# Side-chain replacements in a minibinder against a SnoaL-like domain-containing protein

The target is a SnoaL-like domain-containing protein from Pseudomonadota.

Target sequence: MTDKRIQNLLDIEEIRNLRVLYSHYLDSANVRQLGNVFTDDAIVEVTVGSMRGIEAIQKGLGDAVTLFDRDGKGNYPFLHAVTNHWVRITGPDTAEGRCYLIDFETASKPDPNPLLLLGLYSDQYRRVDGEWRISRSRLETVWPKREGGEGLGEPGNGMTFPS

Starting binder sequence: SEKKYESIEAIKAERERIVDAYVNGEISLKEAAKRLNKVLEEAAPDLTRDEFYDLRQLKLRRVLRKRAEKQ

The two are predicted to dock like this:
């Protein structure tokens, strides 16, 4: 009983670190290192589209780095701040979680309105070879709204909580 | 300052020309990104915040969709 509660705490802390590492790797344009964050078969659904498998994830996010690099210096000019990370262990090798995203542009081009996105990640995690990885991640846009509803977020402030 | 684009549709049309040039192999992704970023910089003074976000956030999705259609 006590050992299981301690193990759950350790697992939750490792999972929280995955979310933090994702932001550090992405914001530093280290998309190759995302193999340390995602399972090989992971599914990622974010504002730039759906990506299935680690090769597609690295390709798609690498293309995002190129497309958003306004200064031509190989920078990804965003900061993906995550907070309010809730995690639940659902089995010996499975977990789920959710966290808030505050994502804003760190390069002020074009002036004066840098991008700001407020979102919600809904994640599934799986332990593979003794290490936790993100197996599925879906970004819901809380604000701002997107033209045509092409984003992954739902309208307004109707945030749902997994049961 | 002088208005660079007549409308949102003119901005979208220029984006499509750049994306098509990339998909057809005429320019690299890096060159397409440079041109797309320039379009956004020139249009930004005339855009609302929502319009700017829509145009910026959709450019990678548009590139990926066009690439898939070519295959």

All structures and effects on binding described here are computed predictions, with no laboratory measurement behind them.

## Trial 1: Leu29Phe + Lys59Arg

Leu29Phe + Lys59Arg scores above the starting design, which has no reliably predicted placement on the target. Phe29, in the binder's second helix, now rests against target Asp63 and Thr66, while Arg59, in the third helix, touches target Leu67. The broad aromatic ring may cover this target helix better than leucine can, though neither replacement is tested alone. Both are kept, and this design becomes the reference, the running best against which the next trial is compared.

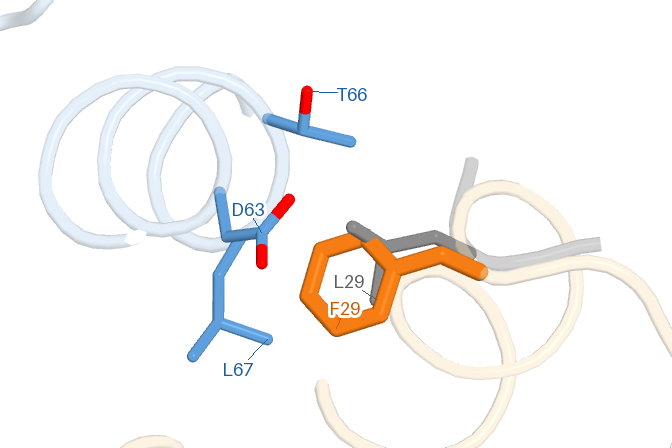
Leu29Phe beside target Asp63, Thr66 and Leu67, with the old side chain gray, the new one orange and target residues blue. Throughout, dashed lines are the polar contacts of just the one model drawn; the text goes by what most predictions agree on, which may be fewer bonds.

## Trial 2: Phe29Gln + Arg49Met

With Phe29Gln + Arg49Met, the design ranks far lower than the reference. Binder Phe29 had been lying against target Asp63 and Thr66, and third-helix Arg49 against target Trp143, but the variant cannot be placed with confidence. Trading the ring for a polar amide plausibly costs packing, although the methionine may share the blame.

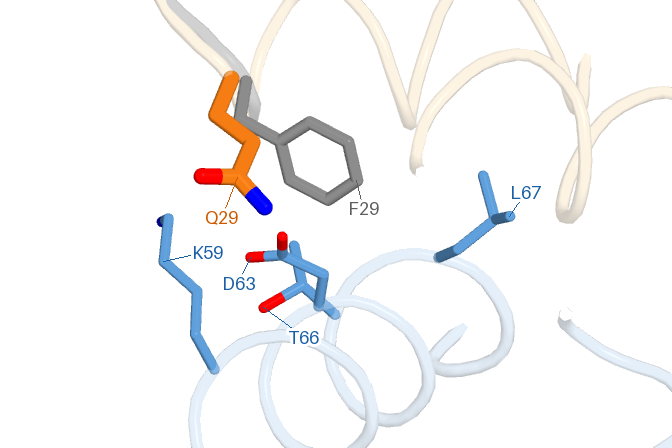
Phe29Gln overlaid on the earlier pose, near target Lys59, Asp63, Thr66 and Leu67.

## Trial 3: Tyr53Gly + Asp54Lys

Tyr53Gly + Asp54Lys scores far below the reference. In the binder's third helix, Tyr53 had contacted target Leu115 and Pro144 and hydrogen-bonded to the Leu116 backbone, while Asp54 grazed target Arg146 and Glu147. No dependable binding mode remains. Glycine removes the side chain and tends to destabilize helices, and lysine brings positive charge toward target Arg146, so either could be responsible.

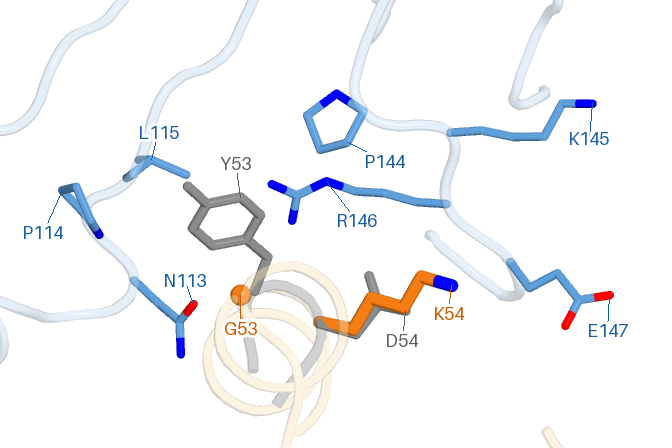
Tyr53Gly + Asp54Lys overlaid on the earlier pose, with target Leu115, Pro144, Arg146 and Glu147.

## Trial 4: Tyr53Ile

Tyr53Ile ranks about level with the reference and is not adopted. Isoleucine keeps the contact with target Leu115 but gives up Pro144 and the hydrogen bond to Leu116. Meanwhile, binder Arg49 gains a hydrogen bond to the backbone of target Pro114. Hydrophobic bulk at position 53 seems sufficient at this stage, perhaps because the new bond offsets the lost one.

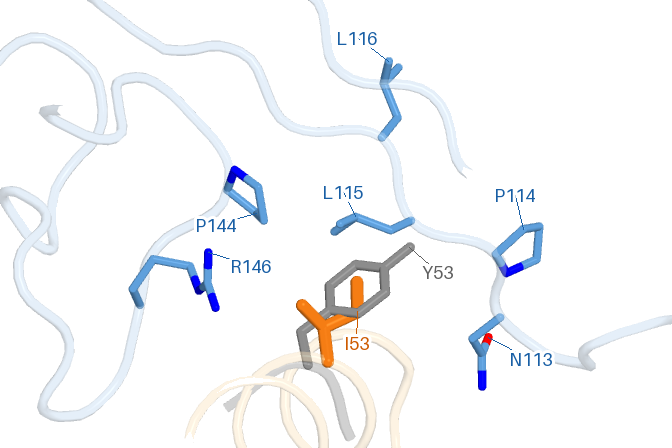
Tyr53Ile among target Pro114, Leu115, Leu116 and Pro144.

## Trial 5: Arg49Gln + Tyr53Phe + Leu60Lys

The combination Arg49Gln + Tyr53Phe + Leu60Lys ranks lower than the reference, and its placement is uncertain. Leu60, in the binder's third helix, had been nestled against target Val48, Asp63 and Ala64, a largely nonpolar spot that may suit lysine poorly. The other replacements shorten the side chain that met target Trp143 and remove the hydroxyl of binder Tyr53, so the cause cannot be isolated.

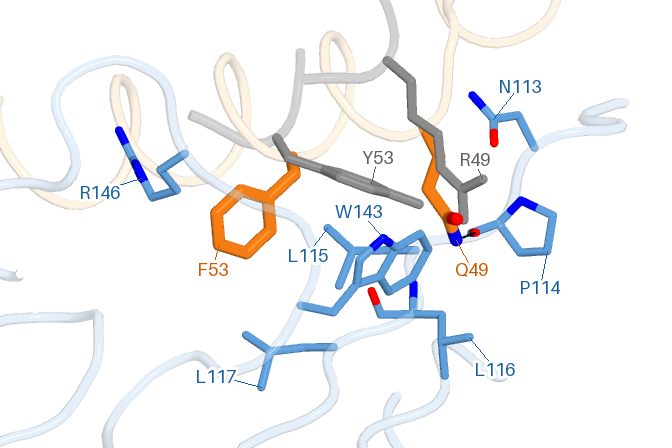
Arg49Gln + Tyr53Phe near target Leu115, Leu116, Trp143 and Arg146.

## Trial 6: Leu36Lys + Asp50Asn

Leu36Lys + Asp50Asn scores below the reference. Before the change, Leu36 in the binder's second helix meets target Leu67, and Asp50 in the third only brushes target Pro144 and Lys145. Afterward, no convincing complex is predicted. A charge in place of a leucine-to-leucine contact is a likely cost, though losing the acid near target Lys145 could also matter.

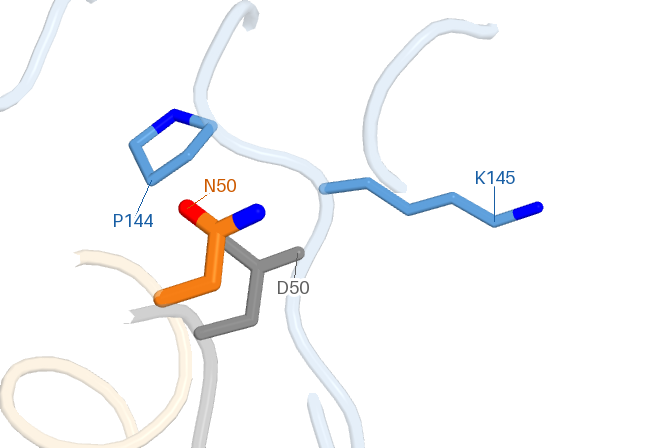
Asp50Asn next to target Pro144 and Lys145.

## Trial 7: Phe52His

Phe52His leaves the ranking essentially unchanged, so the reference keeps phenylalanine. Either ring at this third-helix position makes only glancing contact with target Asp111 and Asn113, which may explain why a more polar one is tolerated. Nearby, binder Arg56 trades its packing against target Phe68 for a salt bridge with Asp111.

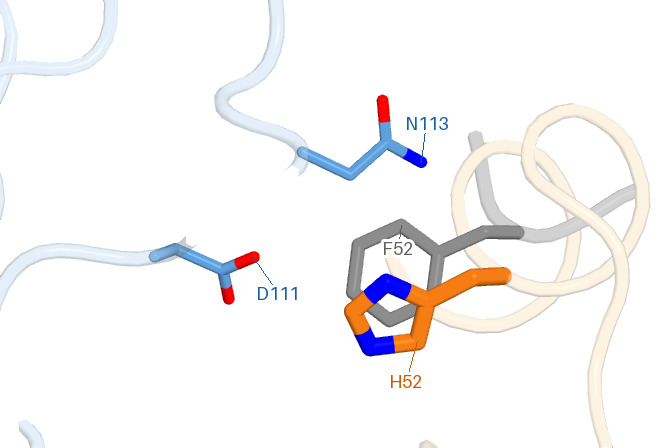
Phe52His beside target Asp111 and Asn113.

## Trial 8: Arg49Tyr

Arg49Tyr scores roughly even with the reference and is not carried forward. Where arginine leaned on target Trp143, tyrosine lies against Asn113 and Pro144. Target Arg146 also picks up packing from binder Tyr53 and a salt bridge from binder Asp54. The charge at position 49 appears dispensable in this arrangement, and the added contacts bring no net benefit.

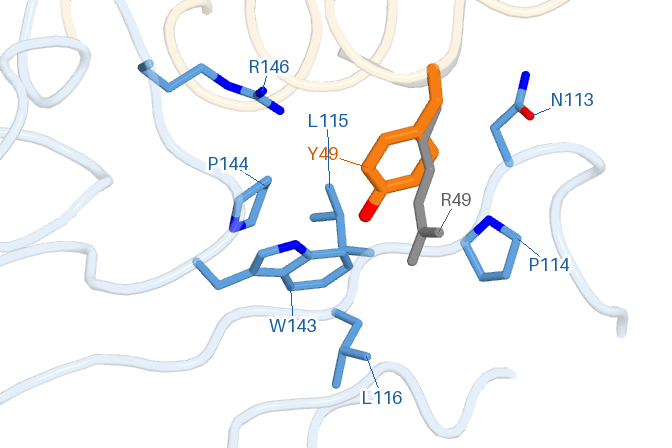
Arg49Tyr with target Asn113, Trp143, Pro144 and Arg146.

## Trial 9: Ala33Asn

The single replacement Ala33Asn ranks far lower than the reference. Alanine's methyl group, on the binder's second helix, had fitted against target Thr66 and Leu67, whereas the asparagine variant finds no clear placement. The likely reading is that the helices approach too closely here to admit a larger, polar side chain. Asparagine is also a poorer helix former.

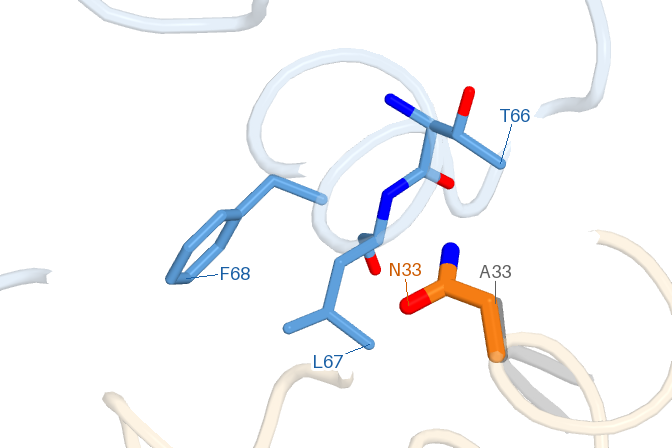
Ala33Asn overlaid on the earlier pose, facing target Thr66, Leu67 and Phe68.

## Trial 10: Gln57Asn + Arg67Asp

Together, Gln57Asn + Arg67Asp score below the reference and leave the binding mode unresolved. In the binder's third helix, Gln57 had hydrogen-bonded to target Thr47, and Arg67 had formed a salt bridge with target Asp63 despite the nearby positive charge of Lys59. An aspartate could repel Asp63, and the shorter amide might not reach Thr47, but this trial cannot separate those effects.

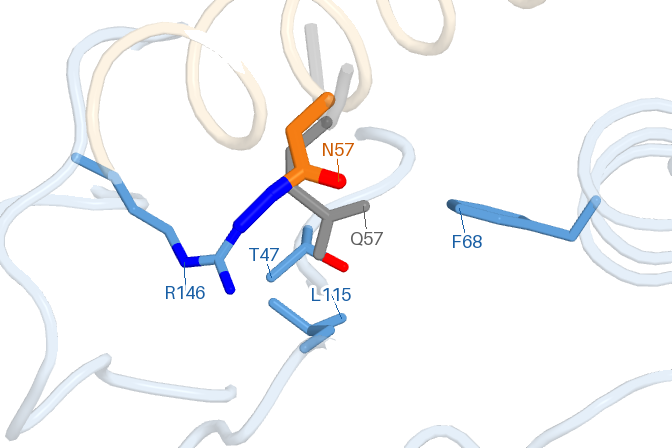
Gln57Asn near target Thr47, Phe68, Leu115 and Arg146.

## Trial 11: Gln57Val

Gln57Val ranks higher and becomes the new reference. The hydrogen bond to target Thr47 gives way to a light touch on the same residue, and binder Tyr53 gains contact with target Arg146. That bond is apparently expendable. A compact nonpolar side chain may be cheaper to bury here than a flexible amide, which must shed its water.

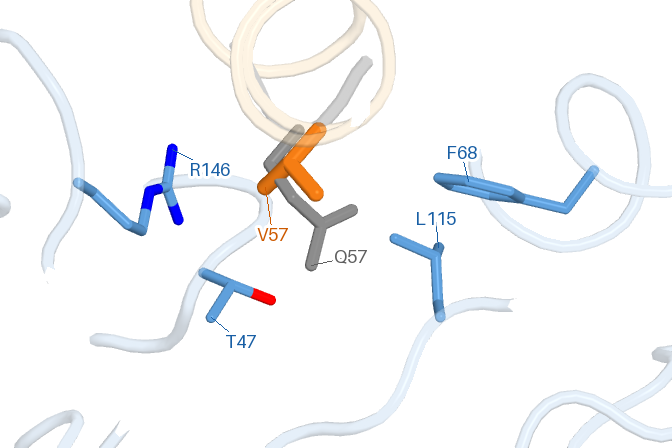
Gln57Val near target Thr47, Phe68, Leu115 and Arg146.

## Trial 12: Ala33Met + Tyr53Gln

The design carrying Ala33Met + Tyr53Gln scores far below the reference. Binder Ala33 had sat against target Thr66 and Leu67, and binder Tyr53 against target Leu115, Pro144 and Arg146, but now no arrangement can be trusted. Crowding by methionine would agree with the Ala33Asn result. However, glutamine also removes the hydrophobic character that isoleucine preserved at position 53.

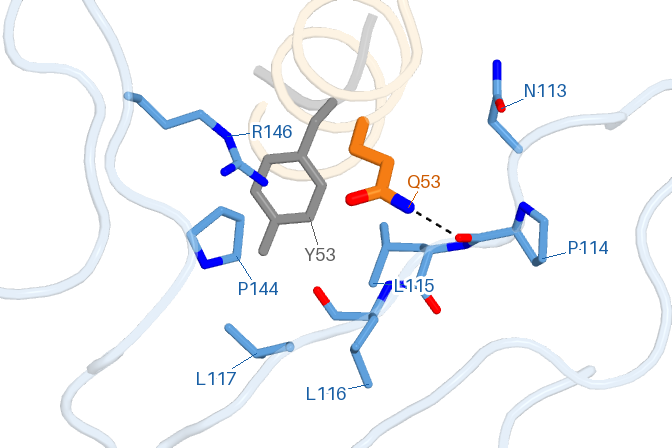
Tyr53Gln among target Leu115, Leu116, Pro144 and Arg146.

## Trial 13: Leu36Glu + Phe52Gly + Leu64Val

Leu36Glu + Phe52Gly + Leu64Val ranks lower than the reference, with no well-defined complex. Binder Leu36 had pressed on target Leu67, while binder Phe52 only skimmed target Asp111 and Asn113, and third-helix Leu64 skimmed target Val48 and Gly49. Both charges tried at position 36 accompany a drop, suggesting a nonpolar preference, but neither is tested alone. Glycine may also loosen the third helix.

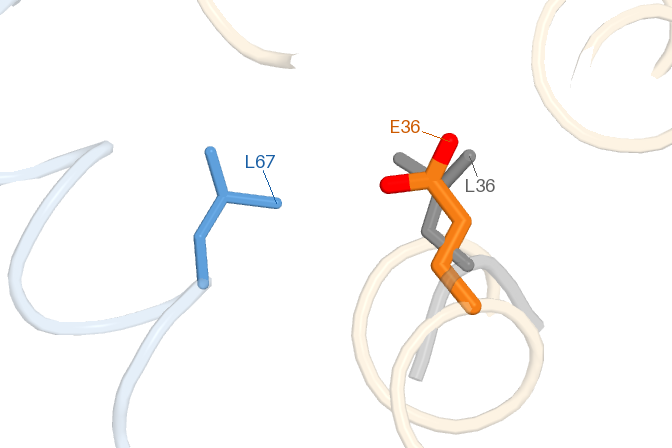
Leu36Glu opposite target Leu67.

## Trial 14: Glu41Asp + Thr48Ser + Arg59Ala

Glu41Asp + Thr48Ser + Arg59Ala scores above the reference, and all three replacements are carried forward. In the binder's second helix, Glu41 had no consistent partner, whereas Asp41 forms salt bridges with target Arg70 and Lys109. Loop position 48 has no lasting target contact either way, and Ala59 gives up arginine's contact with target Leu67.

Elsewhere, binder Arg49, Phe52 and Tyr53 gain packing against target Leu115, Arg70 and Phe68, respectively. Binder Tyr53 leaves target Pro144, and binder Arg56 leaves target Leu115. A shorter acid that suits the basic patch is an attractive explanation, but the gain belongs to the set as a whole.

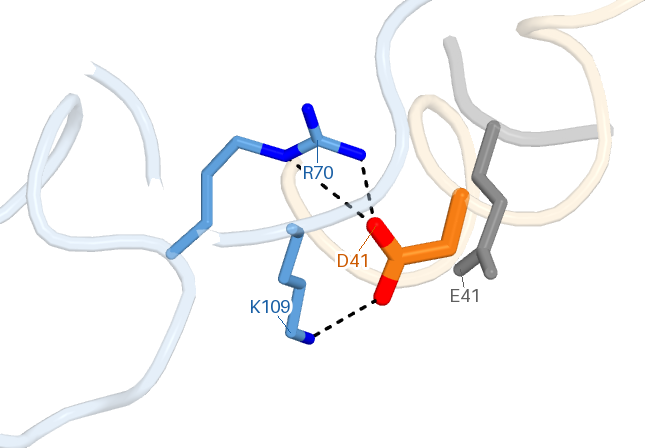
Glu41Asp with target Arg70 and Lys109.

## Trial 15: Asp41Tyr + Asp50Glu + Leu60Tyr

With Asp41Tyr + Asp50Glu + Leu60Tyr, the binder ranks far lower than the reference. Its Tyr41 touches target Arg70 but cannot form the salt bridges, and its Glu50 settles against target Pro144, which aspartate only grazed. Binder Tyr60 retains target Leu67 and Phe68 and hydrogen-bonds to the Leu67 backbone, yet loses leucine's contacts with Val48, Asp63 and Ala64.

Neighboring contacts shift too, with binder Leu36 leaving target Leu67 and binder Phe52 leaving target Arg70. Lost charge pairing and an oversized ring at position 60 are both plausible causes.

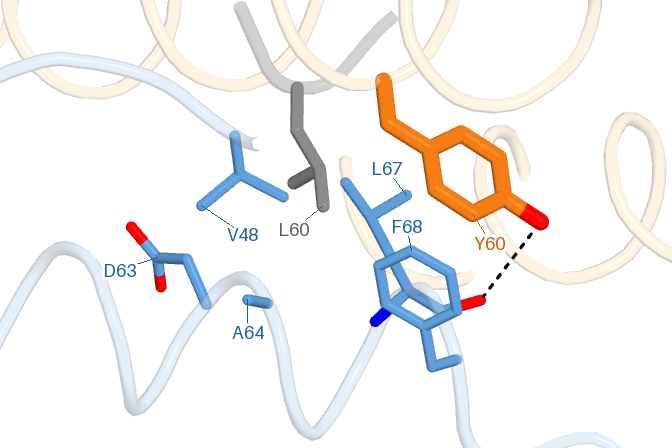
Leu60Tyr among target Val48, Asp63, Ala64, Leu67 and Phe68.

## Trial 16: Pro45Ile

Pro45Ile scores far above the reference and is adopted. Neither residue at this binder loop position makes sustained contact with the target, so the effect appears indirect. The backbone of binder Leu47 gains a hydrogen bond to target Lys109, and binder Arg49 switches from packing against target Leu115 to bonding with its backbone. Binder Tyr53 moves from target Leu115 to Leu116, while binder Leu36 loses target Leu67. Removing proline's backbone constraint may let the loop and the start of the third helix seat more comfortably.

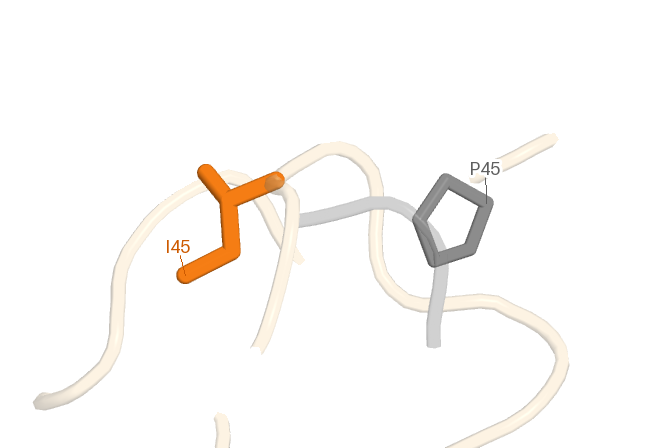
Pro45Ile with the old binder overlaid on the new pose and no target residue close enough to draw.

## Trial 17: Arg56Phe

Arg56Phe ranks far lower than the updated reference. In the binder's third helix, arginine lies along target Leu67 and Phe68 and forms a salt bridge with Glu105, despite sitting near target Arg70. Phenylalanine preserves only the packing. Binder Arg49 takes over the pairing with Glu105, but its bond to the target Leu115 backbone disappears, as does the bond from binder Leu47 to target Lys109. The site seems to need both arginine's nonpolar stem and its charged tip.

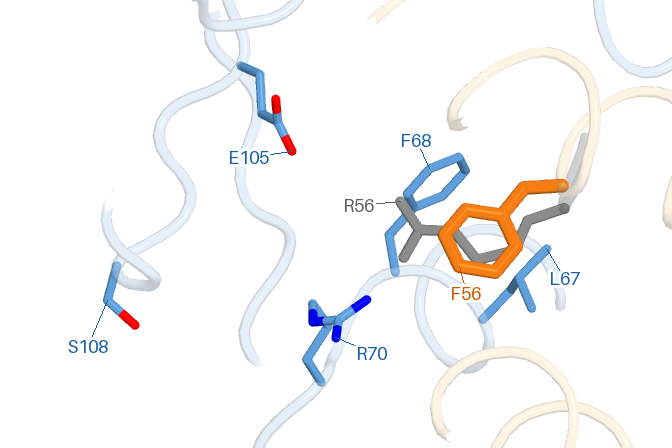
Arg56Phe surrounded by target Leu67, Phe68, Arg70, Glu105 and Ser108.

## Trial 18: Arg61Ala

Arg61Ala scores below the reference and is set aside. From the binder's third helix, arginine hydrogen-bonds to the backbone of target Thr47 and lies over Val48 and Gly49, while alanine reaches only Val48. Binder Tyr53 also loses its hydrogen bond to target Thr47, and binder Leu60 its contact with target Asp63. A long hydrogen-bond donor probably helps hold the helix against this target loop.

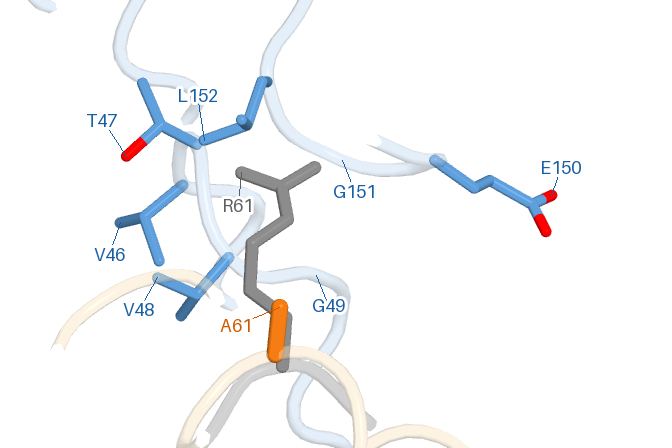
Arg61Ala beside target Thr47, Val48, Gly49 and Gly151.

## The final design

The best design overall is the one from trial 16, which ranks far higher than the start. Its net replacements are Leu29Phe + Glu41Asp + Pro45Ile + Thr48Ser + Gln57Val + Lys59Ala.

Final binder sequence: SEKKYESIEAIKAERERIVDAYVNGEISFKEAAKRLNKVLDEAAIDLSRDEFYDLRVLALRRVLRKRAEKQ

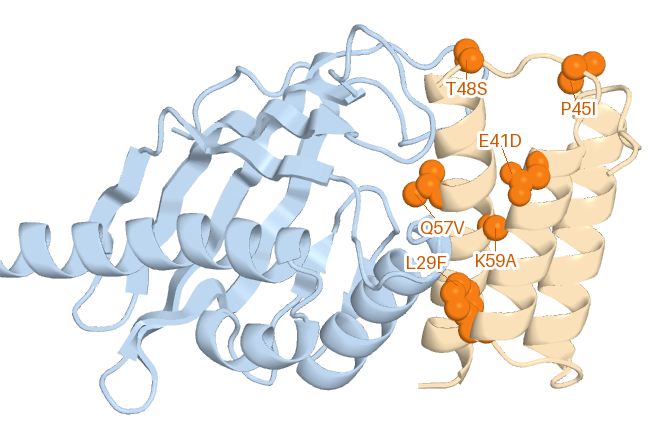
The whole final complex, with the target pale blue, the binder pale orange and side chains that differ from the start as orange spheres.

## What this target wants from a binder

The predictions favor a binder whose second helix fits closely against the target helix bearing Asp63, Thr66 and Leu67. That means a small residue at binder position 33 and probably an aromatic ring at 29. Farther along, binder Asn37 and Asp41 engage target Arg70, although Asn37 is never varied and Asp41 is tested only in combinations.

On the binder's third helix, the clearest preferences are Arg56, pairing with target Glu105, and Arg61, bonding to the target Thr47 backbone. Compact Val57 is favored over glutamine, and with Leu60 and Leu64 it covers target Val48. Hydrophobic bulk appears useful at binder position 53, which ends up against target Phe68, Phe78 and Leu116. Binder Arg49 bonds to the target backbone at Asn113 and Leu115, and binder Arg67 pairs with target Asp63, though neither is shown to be essential. In the connecting loop, isoleucine is strongly favored over proline at position 45, even without a direct contact.

The predictions argue against asparagine at binder position 33, phenylalanine at 56 and alanine at 61. With less certainty, because the evidence comes from combined replacements, they also disfavor methionine at 33, charges at 36 or 60, tyrosine at 41 or 60, an acid at 67, glutamine at 29 or 53, and glycine at 52 or 53.